Q: How can a small protein grip a surface where many acidic side chains, which are costly to strip of water, lie among greasy ones? The target is 6-carboxy-5,6,7,8-tetrahydropterin synthase, and the design is a 71-residue minibinder.

Target sequence: MAKYALGVNTDFTAKHYLAGGDFGPEGEPHAHDYRVEVVLEGDRLDEHGFLVDIVRVKAELGELVDRYRDNMLNDLPEFAGTSTGCEIFSRVVAEALRERLGLAGISRLRVKIWESAEAWAETRLDISPE

Starting binder: NVEIWFSKFFTVEGKEEEEAKRKFEERKEAVKKRLKMRTGLDFTDDDFEVDVQREDDNFVLNVEARKKLKQ

Folding the sequences together gives this model.
């Protein structure tokens, strides 16, 4: 268990349809009010006492959300060939944040996506030295 | 090295604890099938964790399916 954690979240609406199978009504275009929760964990703080720059984390998440908001997820290249379900969505966001933030000094990144008040999916990256 | 884990959370409610458990057990195979379709991952019974909480006059099963992804 890491000594420190930092979390941010945001809400947005986006559209999708489940692809790659027989999903009934969910196979037709529809919208969700998504909530994305991002938690970064680590054991070390920088010289200013910060685990990570929260302003930068918020900005990078905001840019990703602006890409998704009010758009059809199925039309975005990072979702090509996927179901576009919140399960895959959480992985897409986790990988994008890893690239954008670099995650130096971070031992775990968790990205949780709520597709409703009752259900979420999460991708967790456990980062360790080689 | 980066280890990747996936988790899916949902709840099952019943007026009694046994009712909630029965609802989950009746749904479990369908949940595995749906997760396979949505993620490509094969879930087994051992991948599910269940926590039971009483909320008001109902019982809520908090169900988490967890799986480590191969690198």
């Amino acid at each position: 268990m890491a000594k420190y954690a930092l979390g941010v979240n945001t809400d947005f609406t986006a559209k999708h349809y489940l692809a790659g199978g027989d999903f009934g009504p969910e196979g037709e275009p529809h919208a969700h009010d998504y909530r994305v929760e991002v938690v970064l964990e680590g054991d070390r703080l920088d010289e200013h006492g910060f685990l990570v720059d929260i302003v930068r984390v918020k900005a990078e998440l905001g840019e990703l959300v602006d890409r998704y908001r009010d758009n059809m997820l199925n039309d975005l290249p990072e979702f090509a060939g996927t179901s576009t379900g919140c399960e895959i969505f959480s992985r897409v966001v986790a990988e994008a944040l890893r690239e954008r933030l670099g995650l130096a000094g971070i031992s775990r990144l968790r990205v949780k996506i709520w597709e409703s008040a009752e259900a979420w999916a999460e991708t967790r990256l456990d980062i360790s030295p080689e | 090295n980066v280890e990747i884990w996936f988790s899916k959370f949902f709840t099952v409610e019943g007026k009694e604890e046994e009712e909630a458990k029965r609802k989950f057990e009746e749904r479990k195979e369908a949940v595995k099938k749906r997760l396979k379709m949505r993620t490509g991952l094969d879930f087994t019974d051992d991948d599910f964790e269940v926590d039971v909480q009483r909320e008001d006059d109902n019982f809520v099963l908090n169900v988490e399916a967890r799986k480590k992804l191969k690198q």

A: It has to fit the surface and replace the hydrogen bonds of the water it displaces. The structures and binding effects here are model predictions, so experiments might show something different.

Q: What does K8->G do in the binder's first strand?

A: It is predicted to be harmful, so K8 stays. The model cannot place the binder reliably with either residue, which leaves no contacts to explain the difference.

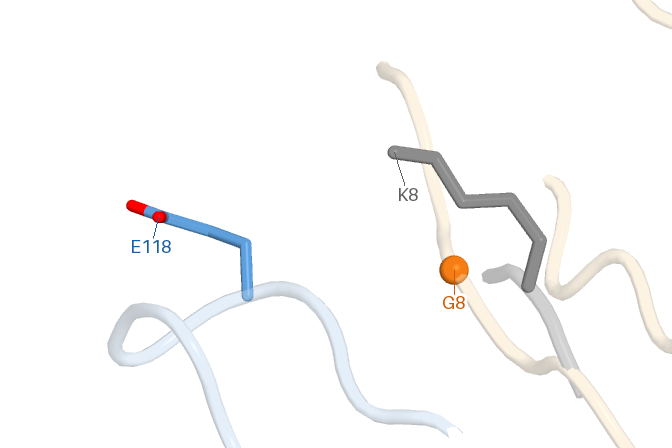
K8->G near target E118, with the old binder overlaid on the new pose, the old side chain in gray, the new residue in orange and the target in blue. Dashes in these pictures mark polar contacts in a single prediction; a bond that most other predictions lack is treated as absent in the text.

Q: What about E3->D and W5->Y together, in the same strand?

A: The pair is favored by the calculation and gives the new working design. The binder now has a defined position: its D3 and Y5 form backbone hydrogen bonds with target D126 and R124 respectively, as neighboring strands do in a sheet. The tyrosine also lies against both residues. Neither substitution can take the credit alone.

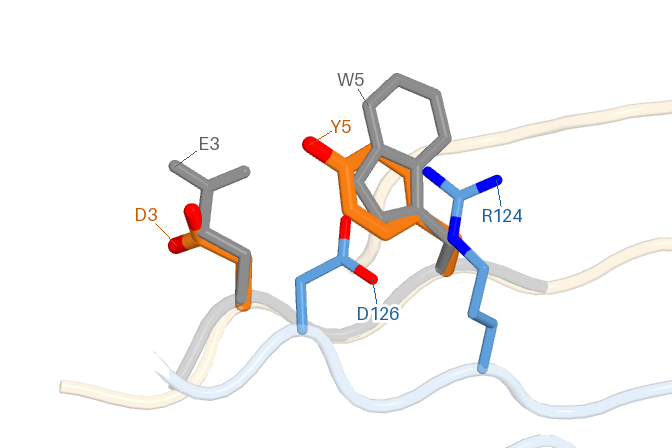
E3->D and W5->Y beside target R124 and D126.

Q: And F9->G, farther along?

A: This variant is more likely to bind, by the model, and is carried forward. Binder F9 rests against target E118 and W120; glycine gives up that contact but keeps the backbone hydrogen bond to W120. Perhaps the strands pair more easily with less bulk or a more flexible backbone here.

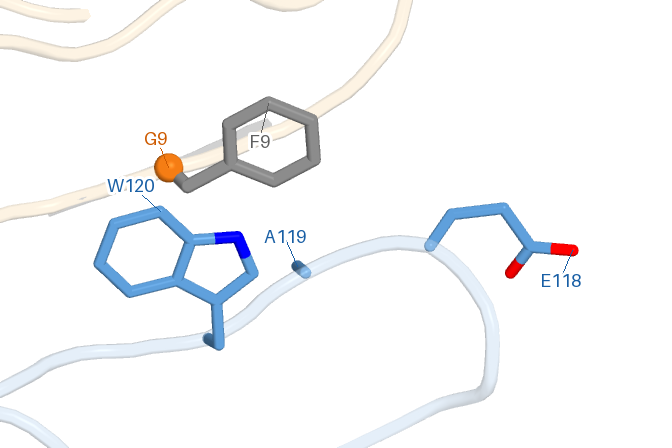
F9->G with target E118, A119 and W120.

Q: What happens with G9->V?

A: It is strongly disfavored by the calculation, and G9 remains. With glycine the backbone bonds to target W120, whereas with valine the binder has no dependable placement. Valine usually suits strands, so its doing poorly suggests that this spot needs glycine's small size or unusual backbone angles.

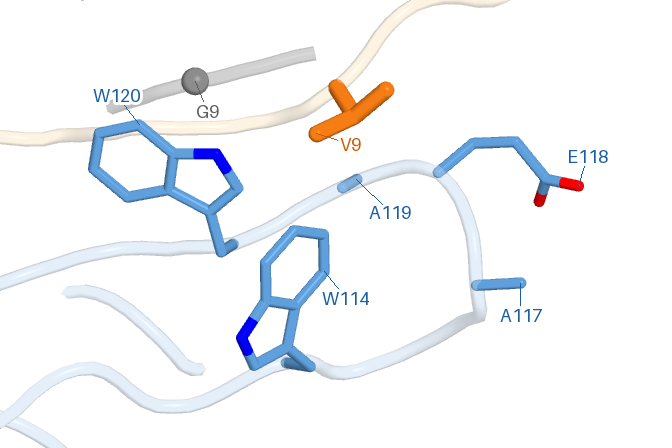
G9->V overlaid on the earlier design's pose, near target W114, E118 and W120.

Q: How does F6->H fare in the middle of that strand?

A: It is predicted to be harmful and is dropped. Binder F6 contacts target E87 and A121. Histidine instead meets target R91 and T123, hydrogen bonding to the latter, and binder N1 gains a bond to target S128. The new polar contacts apparently do not repay the loss of a nonpolar side chain.

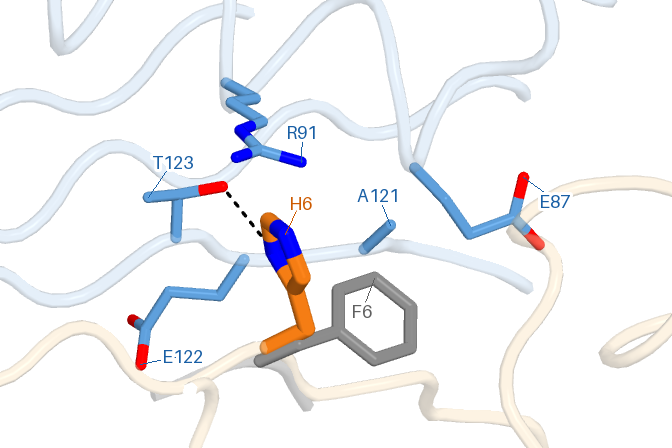
F6->H among target E87, R91, A121 and T123.

Q: And D3->L?

A: The variant is less likely to bind, by the model, so D3 stays. Both residues make the same backbone bond to target D126, and binder N1 even gains one to target S128. The contacts do not explain the decline.

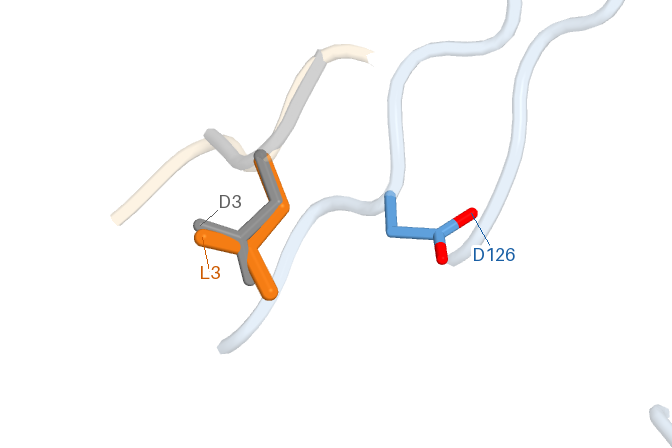
D3->L next to target D126.

Q: Back at position 6, what does F6->L do?

A: It is predicted to be very helpful and joins the working design. Leucine keeps the contact with target E87 and loses the one with A121. Taken with the histidine result, this suggests a space that suits a nonpolar side chain smaller and more adaptable than a phenyl ring.

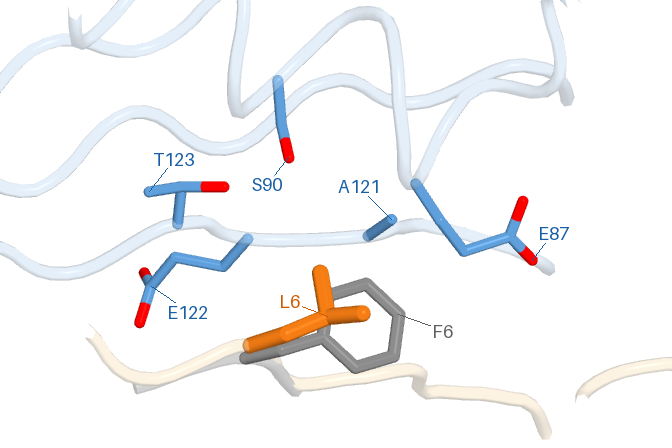
F6->L with target E87, S90, A121 and T123.

Q: What about I4->M with K8->R, both in the first strand?

A: Together they are predicted to be harmless but no improvement, so neither is kept. Binder I4 touches target L125, and methionine also reaches R91, E95 and T123. Arginine preserves lysine's salt bridges to target E87 and E115 and adds a hydrogen bond to the W120 backbone, while binder N1 gains one to target E130. Extra contacts need not improve predicted binding.

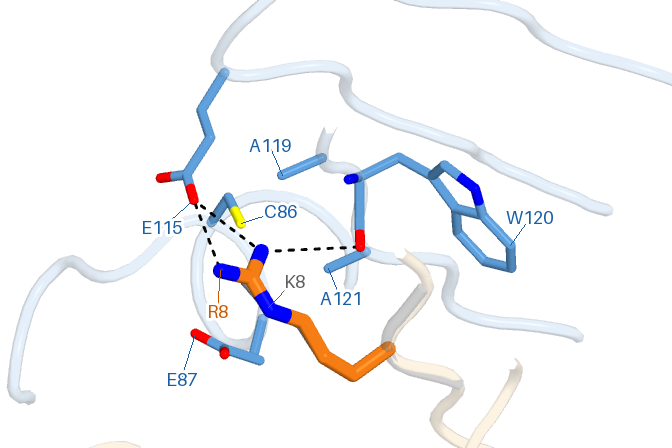
K8->R near target E87, E115 and W120.

Q: What comes of F10->N?

A: This variant is much less likely to bind, by the model, and F10 stays. In the first strand, F10 only grazes target E118, and asparagine makes no lasting contact. In the binder's first helix, M37 loses target D22, and R38 loses target F23 while gaining a salt bridge to E26. F10 may therefore support the binder's own fold and help position that helix.

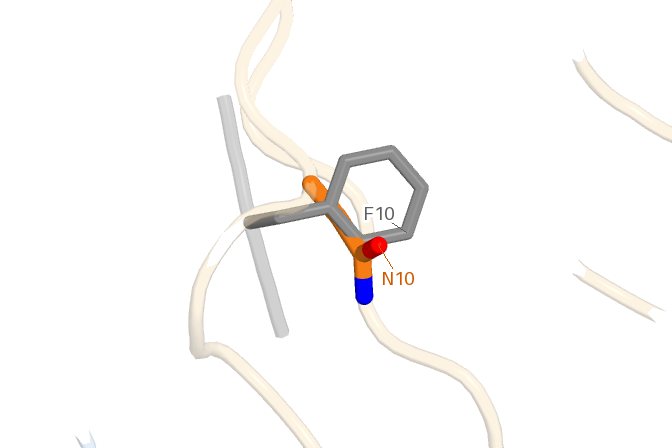
F10->N, with the old binder overlaid on the new pose and no target residue near enough to draw.

Q: What does the charge reversal R38->E do in that helix?

A: It is neither favored nor disfavored by the calculation, so R38 remains. Arginine lies against target L18, F23 and E87 and forms salt bridges with E87 and E115. Glutamate instead hydrogen bonds to target S83 and the G85 backbone, bringing its negative charge close to E87. Binder T39 loses contact with E87, while binder T11 gains a backbone bond to target E118. The new bonds may offset the losses.

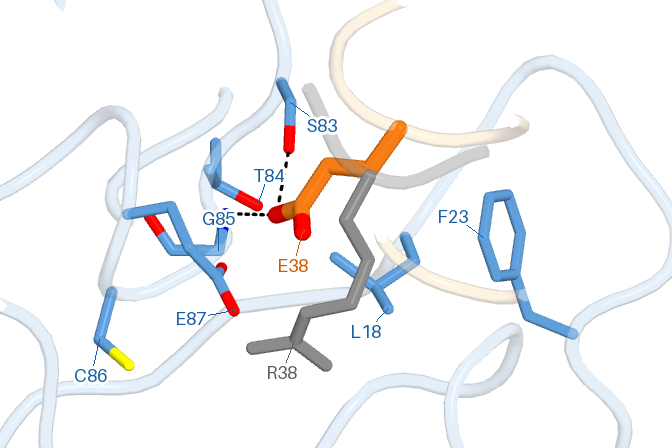
R38->E among target L18, F23, S83, G85 and E87.

Q: And N1->S, at the binder's tip?

A: It is predicted to be harmless, with too little difference to replace N1. Both residues pair with the backbone of target S128. Serine also bonds to S128 through its side chain and to target E130 through its backbone. The shared backbone pairing may be what counts.

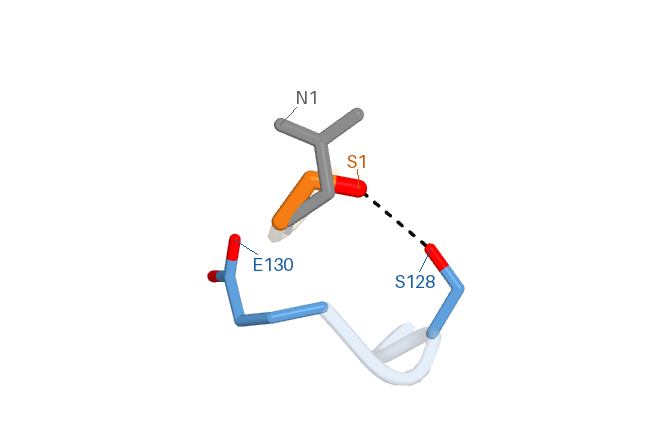
N1->S beside target S128 and E130.

Q: How does R34->Y fare, in the first helix?

A: It is predicted to be very harmful and is discarded. Binder R34 forms a salt bridge with target E26, whereas tyrosine offers E26 only a neutral hydrogen bond. Positive charge seems important here, although the ring's shape could also contribute.

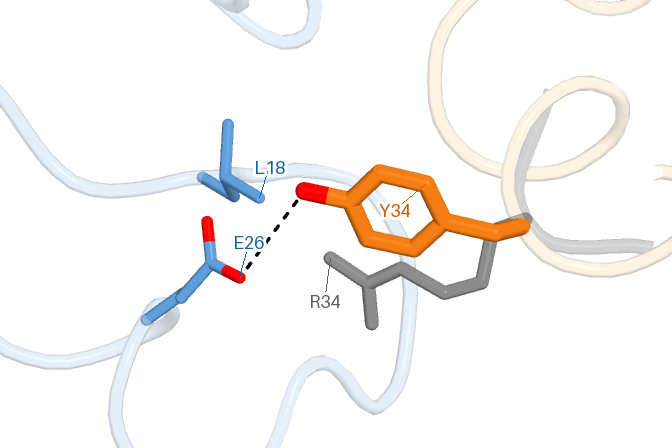
R34->Y with target L18 and E26.

Q: What about R38->K, which keeps the charge?

A: The variant is about as likely to bind, by the model, and the working design is unchanged. Lysine retains the contacts with target L18, F23 and S83 and the salt bridge to E87, but lacks the bridge to E115. Binder T11 again gains a backbone bond to target E118. Position 38 appears tolerant despite its extensive contacts.

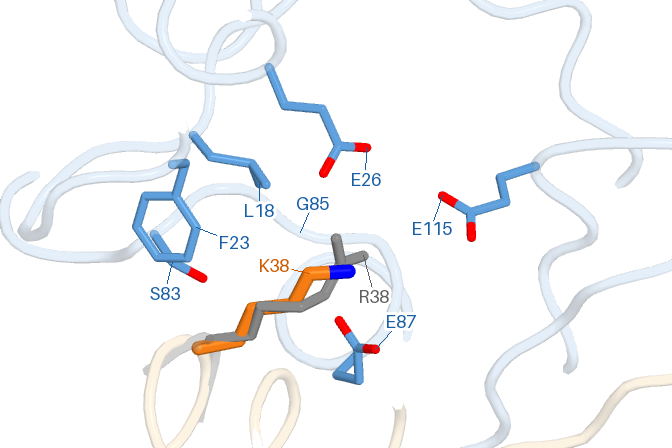
R38->K near target L18, F23, S83, E87 and E115.

Q: And Y5->Q, in the first strand?

A: It is predicted to be harmless without being helpful, so Y5 stays. Glutamine keeps the backbone bond and side-chain contact with target R124 but no longer leans on D126. Binder V2 loses target I127, and binder R66 is no longer close to the like-charged target R124. An aromatic ring seems optional here.

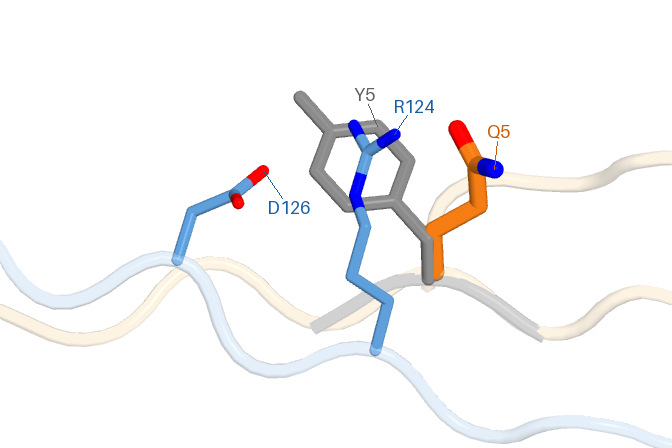
Y5->Q beside target R124 and D126.

Q: What does S7->A do?

A: It is disfavored by the calculation, and S7 is retained. Either residue touches target W120 and pairs with the E122 backbone, so the local contacts offer no explanation. The helix contacts change, however: binder M37 loses target D22, and binder R38 trades target F23 for a salt bridge to E26. The serine hydroxyl might indirectly affect how the binder sits.

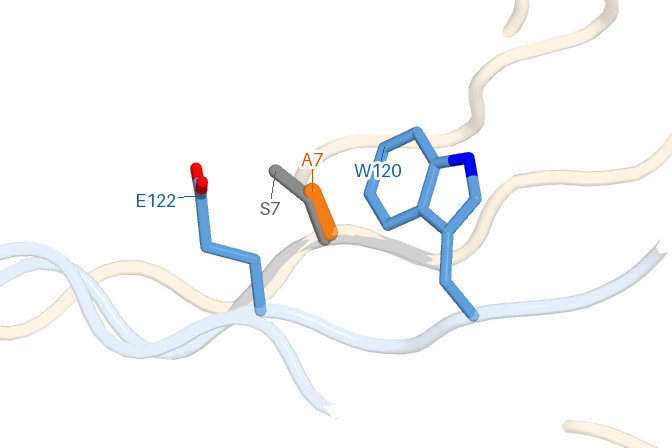
S7->A with target W120 and E122.

Q: What about L35->Q, in the first helix?

A: The variant is far less likely to bind, by the model, so L35 stays. Both side chains rest against target E87, and glutamine adds a hydrogen bond to it. Binder K8 gains contact with target A121, and binder T11 and R27 with target E118. However, K8 loses its salt bridge to target E115, and binder V2 and M37 lose target I127 and D22 respectively. Such scattered changes suggest that a nonpolar residue here keeps helix and strand properly arranged.

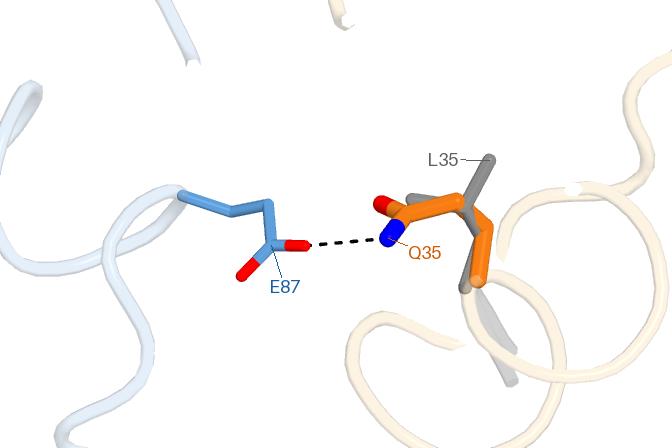
L35->Q next to target E87.

Q: And Y5->F together with L6->V?

A: The pair is predicted to be harmful and is not adopted. Phenylalanine keeps tyrosine's contacts with target R124 and D126. Where leucine sits against target E87, the shorter valine only brushes E87, E122 and T123. Lost reach is a plausible cause, but the two substitutions are not tested separately.

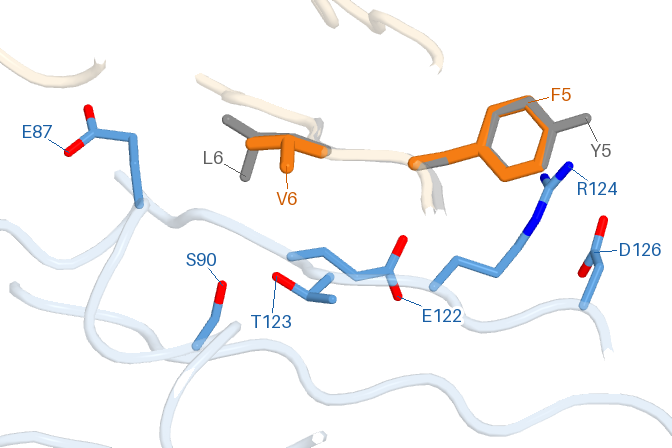
Y5->F and L6->V near target E87, E122, T123, R124 and D126.

Q: Which design is best overall?

A: The one carrying E3->D, W5->Y, F6->L and F9->G. By the model, it is far more likely to bind than the starting binder, and its interface is predicted with confidence.

Its sequence: NVDIYLSKGFTVEGKEEEEAKRKFEERKEAVKKRLKMRTGLDFTDDDFEVDVQREDDNFVLNVEARKKLKQ

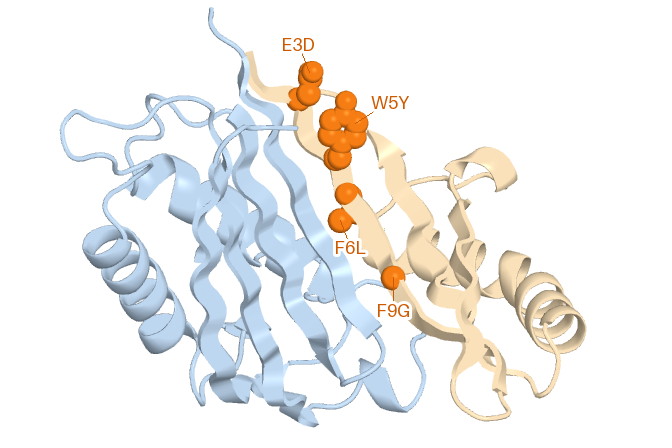
The final complex, with the target pale blue, the binder pale orange and the side chains that differ from the start as orange spheres.

Q: What does this target want from a binder?

A: The predictions favor a strand whose positions 1, 3, 5, 7 and 9 pair with the backbone of target S128, D126, R124, E122 and W120. Along that binder strand they prefer glycine at 9, leucine at 6, serine over alanine at 7 and aspartate over leucine at 3. Binder V2 and I4 cover target L125, and binder K8 offers positive charge to target E87 and E115.

In the binder's helix, they favor arginine at 34, facing target E26, and nonpolar leucine at 35. Binder positions 1, 5 and 38 tolerate the single substitutions tried.

The predictions argue against valine or phenylalanine at binder position 9, a ring at 6, tyrosine at 34, and polar amides in place of F10 or L35. They also caution against judging a residue by its contacts alone: binder F10 hardly meets the target yet is costly to replace, while binder R38 touches it widely and can reverse its charge with little predicted effect.